The target was a resolvase from Lacticaseibacillus, possibly a single domain of the full protein. The binding site lay mainly along its helices, with neighbouring loops and a short stretch of strand. The binder was a 72-residue miniprotein with three helices.

Target sequence: MHYTYLWQPQGVTAPQLAKMPIGLDMRWVSDTDTFRRNWSQLQTTMHAGDTLTVNGFDALGPSIIGARNILNRLLHRGISVNISDMGMIKVTAAGKIVSGTSILRIIDALAAAQTRMTLAEQQYTPTAKRRGRPFKLEPAARLAVIDYCTTHTQNETAAHFHISRATVARIIRAHTQRFKH

Starting binder: SNRKDDIREVFEELREVIEEAKEEAKDEGNKKFYKILEKLEERLEDAEEAFEEDGDPKAFLKVVKKLFRLVP

Computed backbone of the complex, before any changes:
Amino acid sequence: MHYTYLWQPQGVTAPQLAKMPIGLDMRWVSDTDTFRRNWSQLQTTMHAGDTLTVNGFDALGPSIIGARNILNRLLHRGISVNISDMGMIKVTAAGKIVSGTSILRIIDALAAAQTRMTLAEQQYTPTAKRRGRPFKLEPAARLAVIDYCTTHTQNETAAHFHISRATVARIIRAHTQRFKH
Amino acid sequence: SNRKDDIREVFEELREVIEEAKEEAKDEGNKKFYKILEKLEERLEDAEEAFEEDGDPKAFLKVVKKLFRLVP
């Protein structure tokens, strides 16, 4: 089955539909709100061997890291994904990548670069007043630091993510406090 | 190393990945994505120039956001 998912948070419909592929085995699904109920249902409806077309990478999720995680999960399930403007990432039913690795590498590189740039910006913000110890990082970026630190020292983690050890310690401490209960 | 060097390293690493991705897109015949990668490369150069001028990576973050939406 070929599915097309259209995410239209501004309520625009017919002209965006004209940009989507149309075929005999095509099913069309859309959302216009932030709850994305039809997207959640579509993710459970699709099976290995299916193909999904989305109207943009941000249709998969509201953040780069979140959308990338959903993309990887779909591909691992054997669902090929066509991202309008980028192209097809094709997988076998077993989730083996057939083509489109350049698209995946760019998505991964941009997500990693955003994380590193955001972390570096927070660490090195010049003498301008900083809010106490705010975490301006995306939640997924904080989780990446925490995950790496489970197998590496705080100094090694700081070097890997290009942040201070003190920033690593603050991230770990805030995470630990959340799970003490 | 200092903040500017860390950010320069991010630009360099991303440029390398883009060059590799352009070769792969060309080999796969994905002309549409190849052209998007050329646009991304141009925008990253502009972002790097803005960063060198004022030290703020905001231009880079805007480029990443635009690619996330894949809108010109």
């Amino acid at each position: 089955m070929h599915y097309t998912y259209l995410w239209q948070p501004q309520g625009v419909t017919a002209p965006q539909l004209a940009k989507m592929p149309i075929g005999l085995d095509m099913r069309w699904v859309s959302d216009t709100d932030t709850f994305r109920r039809n997207w959640s249902q579509l993710q459970t409806t699709m099976h290995a061997g299916d193909t999904l077309t989305v109207n943009g990478f941000d249709a998969l999720g509201p953040s780069i890291i979140g959308a990338r995680n959903i993309l990887n999960r779909l591909l691992h399930r054997g669902i090929s994904v066509n991202i309008s403007d980028m192209g097809m990432i094709k997988v076998t039913a077993a989730g083996k990548i057939v083509s489109g690795t350049s698209i995946l590498r760019i998505i991964d590189a941009l997500a990693a670069a955003q994380t590193r740039m955001t972390l570096a910006e927070q660490q090195y913000t010049p003498t301008a007043k900083r809010r106490g110890r705010p975490f301006k990082l995306e939640p997924a970026a904080r989780l990446a630091v925490i995950d790496y630190c489970t197998t590496h020292t705080q100094n090694e983690t700081a070097a890997h993510f290009h942040i201070s050890r003190a920033t690593v310690a603050r991230i770990i401490r805030a995470h630990t406090q959340r799970f003490k209960h | 190393s200092n903040r500017k060097d860390d950010i320069r390293e991010v630009f360099e690493e991303l440029r390398e990945v883009i060059e590799e991705a352009k070769e792969e897109a060309k080999d796969e015949g994905n002309k549409k994505f190849y052209k998007i990668l050329e646009k991304l490369e141009e925008r990253l150069e502009d972002a790097e120039e803005a960063f060198e001028e004022d030290g703020d990576p905001k231009a880079f973050l805007k480029v990443v956001k635009k690619l996330f939406r894949l809108v010109p």

All structures and binding effects described here were inferred by computation, and none was observed experimentally.

Round 1 combined the binder substitutions R3->E, V17->T and P72->N. In helix 1, R3 had paired with target E121 and rested on target Y124, while V17 lay against target A109. The terminal P72 had no stable partner. Predicted binding was about the same, and the starting design stayed. E3 lost its hold on the target, T17 met target R105 and A109, and N72 only grazed the site. The R3 salt bridge appeared dispensable, although the other changes could have masked its loss.

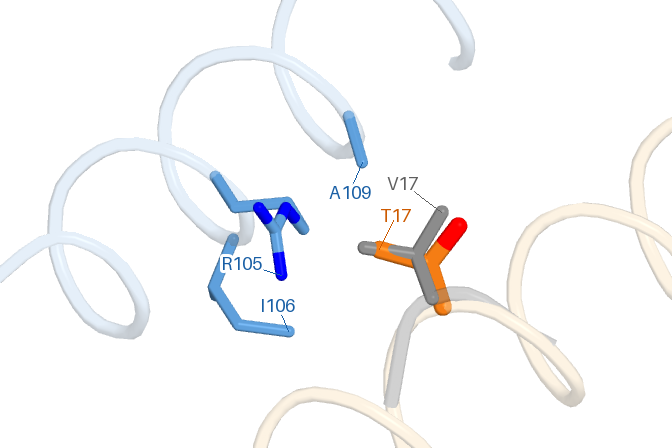
Binder V17->T near target R105, I106 and A109, with the old side chain gray, the new one orange and target residues blue. Here and below, any dashes link polar atoms that lie close in one sampled model; the text counts only contacts that most of the models share.

Round 2 tried D6->Y, V64->I and P72->N. Binder D6 had hydrogen-bonded to target Y124, V64 in helix 3 had touched target Q114, and P72 had been free. The design scored level with the start and was set aside. Y6 lay across target R116 and A120, the new isoleucine reached target I64 as well as Q114, and N72 remained unengaged. Extra contact did not automatically bring a predicted gain.

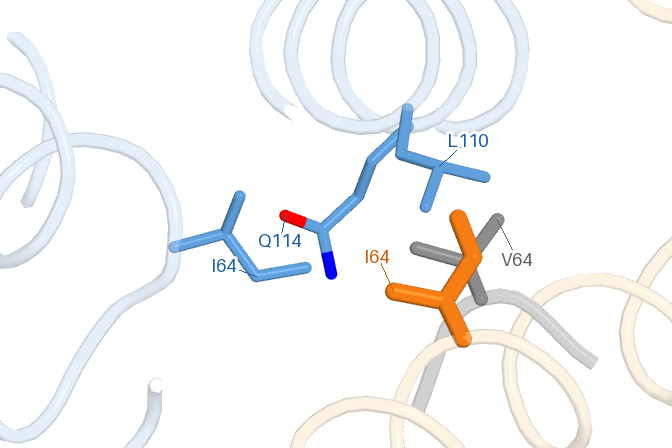
Binder V64->I beside target I64, L110 and Q114.

Round 3 tested V64->I alone, adding a carbon to the side chain beside target Q114. Again the prediction hardly moved, and valine stayed. The isoleucine now lay against target I64 and L110, suggesting that one modest contact had been traded for another.

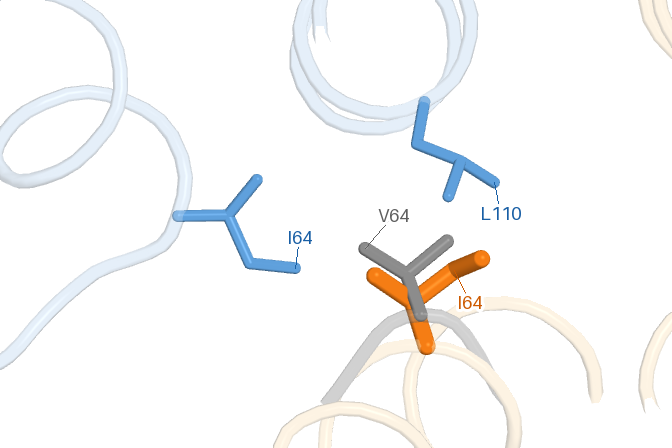
Binder V64->I with target I64 and L110.

Round 4 brought F33->S, I36->R and L70->V. In helix 2, binder F33 had nestled among target M86, S102, I103 and I106, and I36 had leaned on target D85, which L70 only brushed. The result was a large predicted loss, and the design was dropped. The binder shifted on the target. S33 made no lasting contact, R36 lay along target D85 and M86, and V70 skimmed target D58, P62 and S63. Removing an aromatic ring from a mostly hydrophobic patch was a likely cause, though this round could not separate the substitutions.

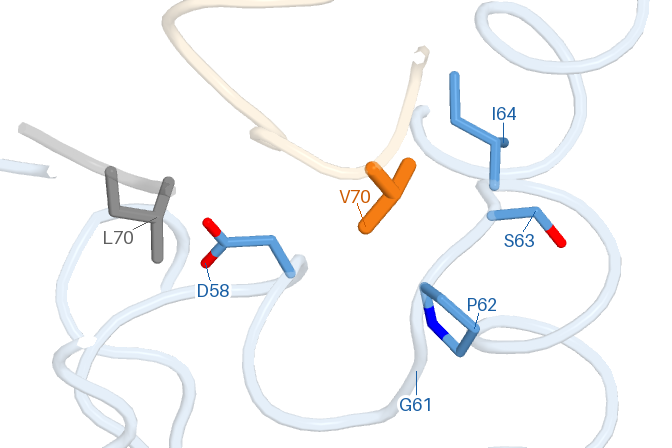
Binder L70->V near target D58, P62, S63 and I64.

In round 5 the substitutions were I7->W, A25->Y and L40->V. Binder I7 had sat against target M117, while A25 and L40 lay just within reach of target S102 and I106, respectively. This design was predicted to bind much more weakly and was discarded. W7 covered target M117 and A120, Y25 made only glancing contacts, and V40 had no steady partner. The binder moved, and its V10 and F11 came away from target M117. The two bulky rings may have disturbed the seating of helix 1.

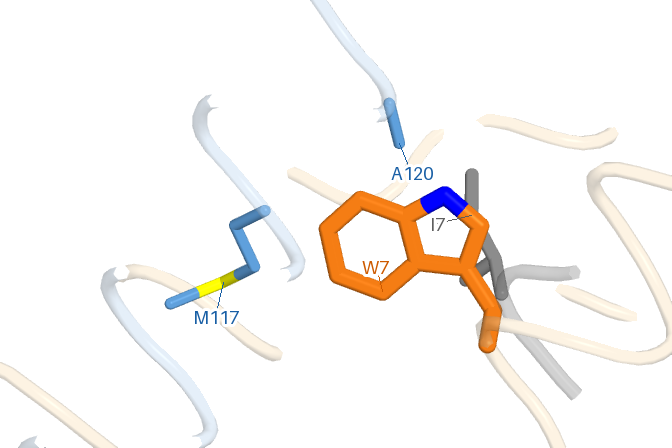
Binder I7->W beside target M117 and A120.

Round 6 made the single substitution F33->Y, adding a hydroxyl to the ring that sat among target M86, S102, I103 and I106. It was expected to hurt binding, so phenylalanine stayed. Tyrosine kept target M86 and I103 but lost S102 and I106. A hydroxyl needs both room and a hydrogen-bond partner, and this patch may have accommodated it poorly.

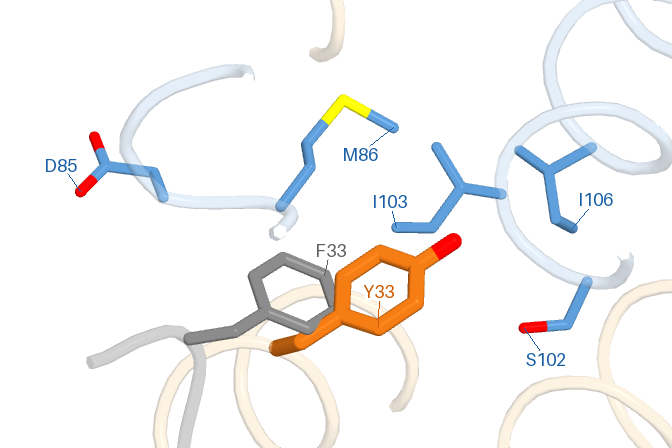
Binder F33->Y among target M86, S102, I103 and I106.

Round 7 removed the methyl group that touched target I106, through A21->G in helix 1. There was no clear predicted change, and alanine was retained. Glycine had no steady contact with the target, so that methyl apparently contributed little.

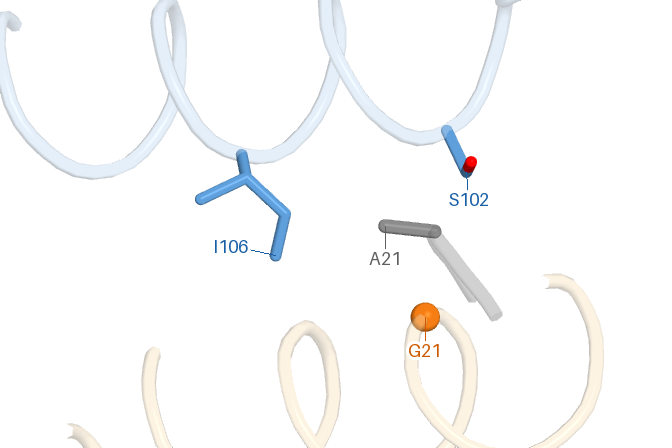
Binder A21->G opposite target S102 and I106.

Round 8 returned to the valine next to target Q114 with V64->M. Its score was comparable to that of the best design so far, which stood. Methionine reached target I64 and L110, as isoleucine had. The position seemed to accept nonpolar side chains of several shapes without rewarding the extra size.

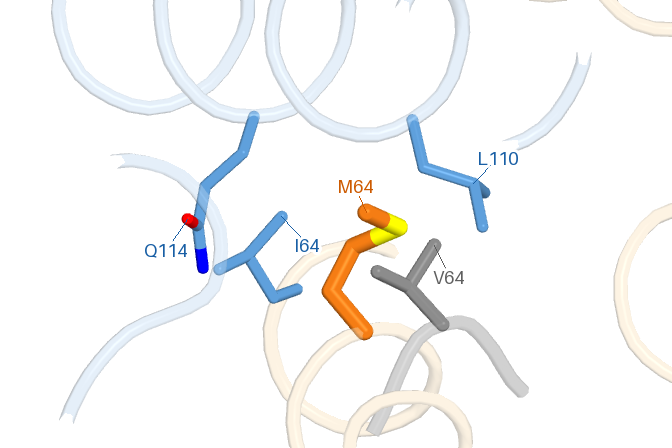
Binder V64->M near target I64, L110 and Q114.

Round 9 tried K32->R in helix 2, where the lysine had formed a salt bridge with target D85. The effect on binding was predicted to be neutral, and lysine stayed. Arginine preserved the bridge and added packing against D85, but also approached the positively charged target K19. Attraction and repulsion may have offset each other.

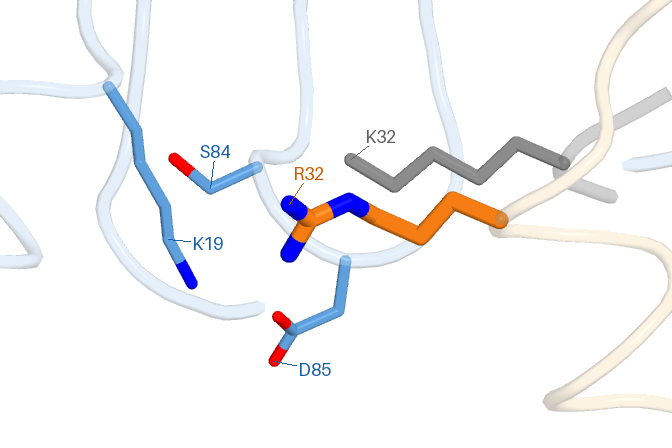
Binder K32->R with target K19, S84 and D85.

Round 10 introduced A25->K at a helix 1 position that had only brushed target S102. The design scored below the best design so far and was not kept. Lysine gained no firmer contact, and binder F33 lost touch with target S102. The long side chain may have unsettled nearby packing, although its own contacts did not explain the loss.

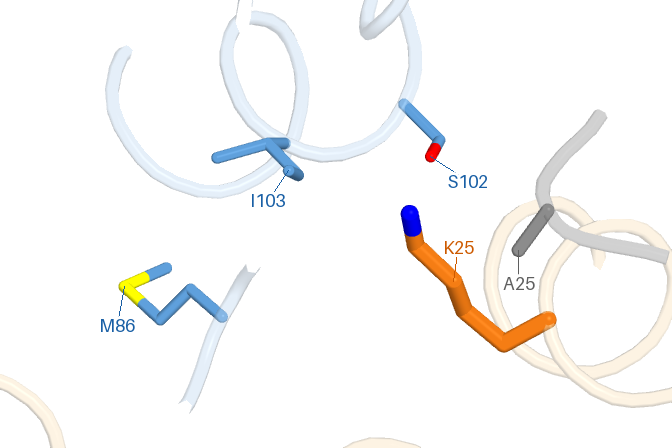
Binder A25->K near target M86, S102 and I103.

Round 11 combined D6->Y, E9->D and I18->W, all in helix 1. Binder D6 had hydrogen-bonded to target Y124, while E9 and I18 had only grazed target R116 and I106, respectively. The design was predicted to bind more tightly, and it became the best design so far with all three substitutions. Y6 lay against target R116, A120 and H162, D9 remained marginal, and W18 spread across target I106 and L110. Binder E28 also made further hydrogen bonds, to target T101 and S102. Covering hydrophobic surface with the broad tryptophan ring was a plausible source of the gain, especially as Y6 had brought none in round 2, but no variant isolated it.

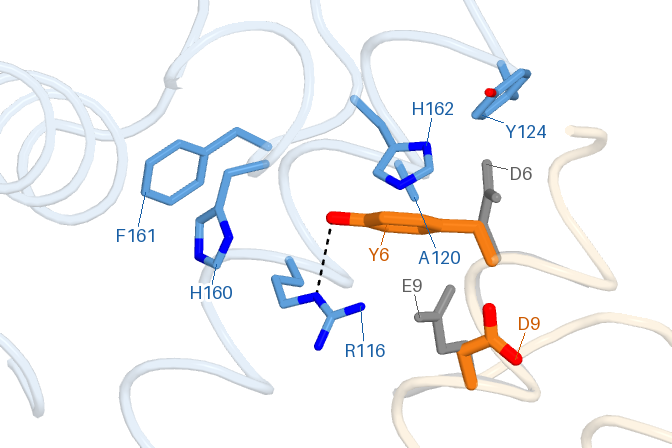
Binder D6->Y and E9->D, with target R116, A120, Y124 and H162.

Round 12 applied F60->V to this new design. In helix 3, the phenylalanine had contacted target L110, A113, Q114 and M117. Predicted binding was essentially unchanged, and the substitution was not adopted. Valine kept only target M117, suggesting that the ring's wider contacts were not essential.

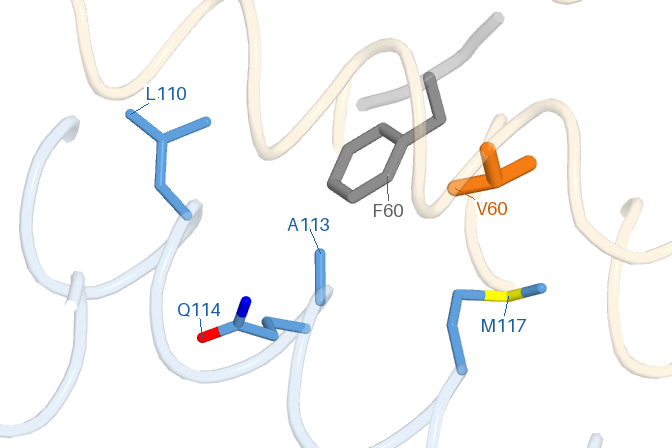
Binder F60->V facing target L110, A113, Q114 and M117.

Round 13 tried A21->N, E28->Y and N30->F. Binder A21 had touched target I106, E28 had hydrogen-bonded along target G100, T101 and S102, and N30 had bonded to the backbone of target M86. Together they gave a predicted loss and were left behind. N21 met target S102, R105 and I106, Y28 found no stable partner, and F30 rested on target I103. The salt bridge from binder E20 to target R105 also disappeared. The new packing probably failed to repay the lost polar interactions.

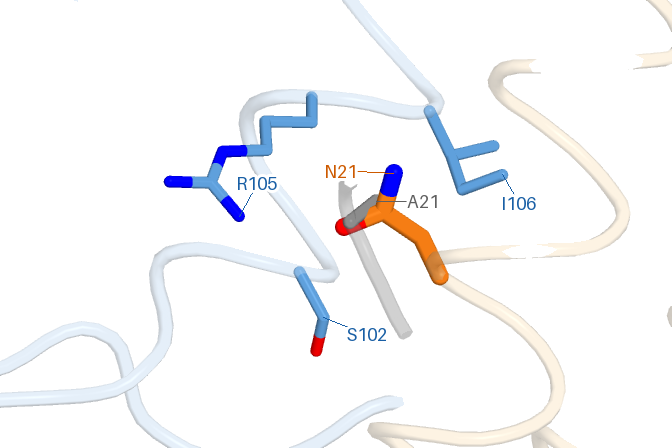
Binder A21->N beside target S102, R105 and I106.

Round 14 tested F33->M, replacing the ring among target M86, S102, I103 and I106 with a flexible chain. The predicted loss was large, and phenylalanine remained. Methionine held only target I103, and binder K32 lost its salt bridge to target D85. Hydrophobicity alone seemed insufficient here. Taken with the tyrosine result, this pointed to a need for a flat, rigid and wholly nonpolar side chain.

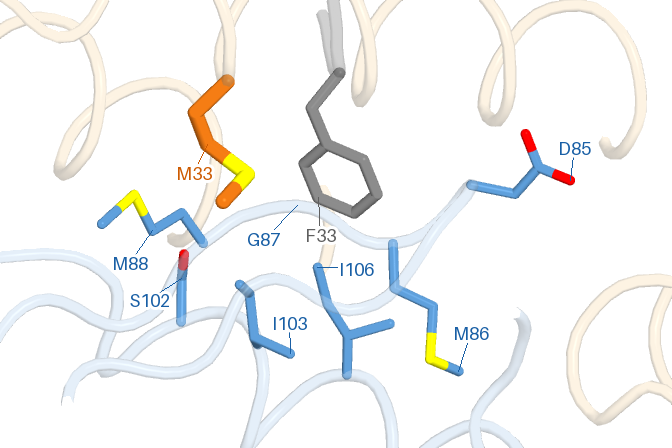
Binder F33->M among target D85, M86, S102, I103 and I106.

Round 15 combined Y6->N, F33->V and L67->S. Binder Y6 had covered target R116, A120 and H162, F33 had occupied its usual patch, and L67 had touched target M86. The design scored far below the best design so far and was rejected. The binder shifted, with N6 only skimming target R116, V33 keeping only target I103, and S67 making no lasting contact. The result fitted the earlier sensitivity of position 33, though each substitution removed packing and could have contributed.

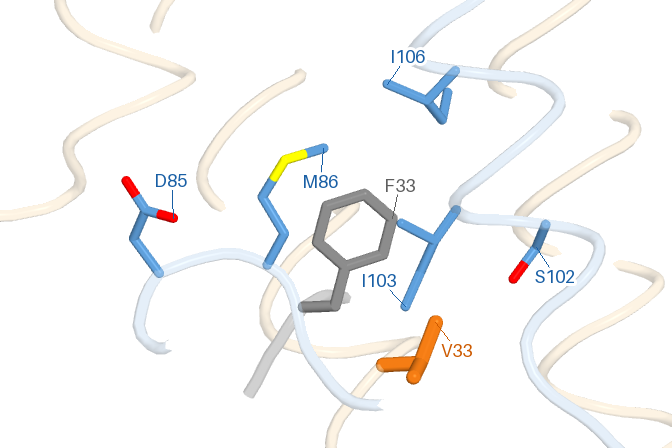
Binder F33->V near target M86, S102, I103 and I106.

Round 16 made the substitution F60->Y, at the ring that contacted target L110, A113, Q114 and M117. A predicted gain followed, and tyrosine was carried forward. Its only steady partner was target M117, just as for valine in round 12, so its own contacts did not explain the gain. Elsewhere, binder I7 and P57 picked up contact with target M117 and binder L70 with target P62, while binder I36 left target D85. A small readjustment across the interface may have been responsible.

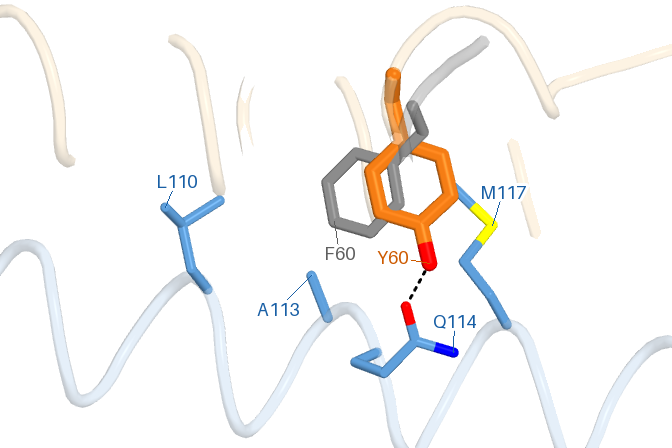
Binder F60->Y facing target L110, A113, Q114 and M117.

That design was the best overall. It carried D6->Y, E9->D, I18->W and F60->Y, scored above the start, and had a confidently predicted interface.

Final binder: SNRKDYIRDVFEELREVWEEAKEEAKDEGNKKFYKILEKLEERLEDAEEAFEEDGDPKAYLKVVKKLFRLVP

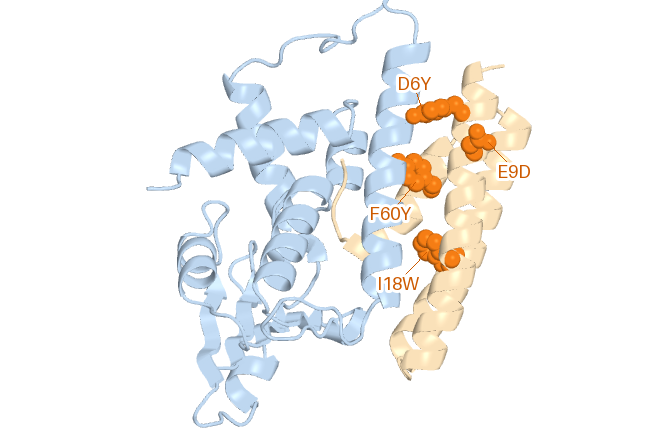
The final complex, with the target pale blue, the binder pale orange and the side chains that differ from the start shown as orange spheres.

For this target, the predictions favored phenylalanine at binder position 33 most clearly, set against target M86, S102, I103 and I106. Every design that replaced it was predicted to bind more weakly. They also favored nonpolar coverage along the target helix from I106 to A120, supplied by binder I7, V10, F11, L14 and Y60, and by Y6 and W18, whose separate contributions remained unknown. Binder F68 and L70 covered the region around target F57 and I64, although F68 was never varied.

Around this core, the favored design placed acidic side chains opposite target arginines, with binder E13 at R116 and binder E20 and E24 at R105. It also kept the hydrogen bonds from binder E28 and N30 to the target backbone. Binder position 64 tolerated valine, isoleucine or methionine, and position 32 lysine or arginine. The predictions argued against lysine at binder position 25 and, less certainly because the substitutions came in groups, against large rings at positions 7, 25, 28 and 30.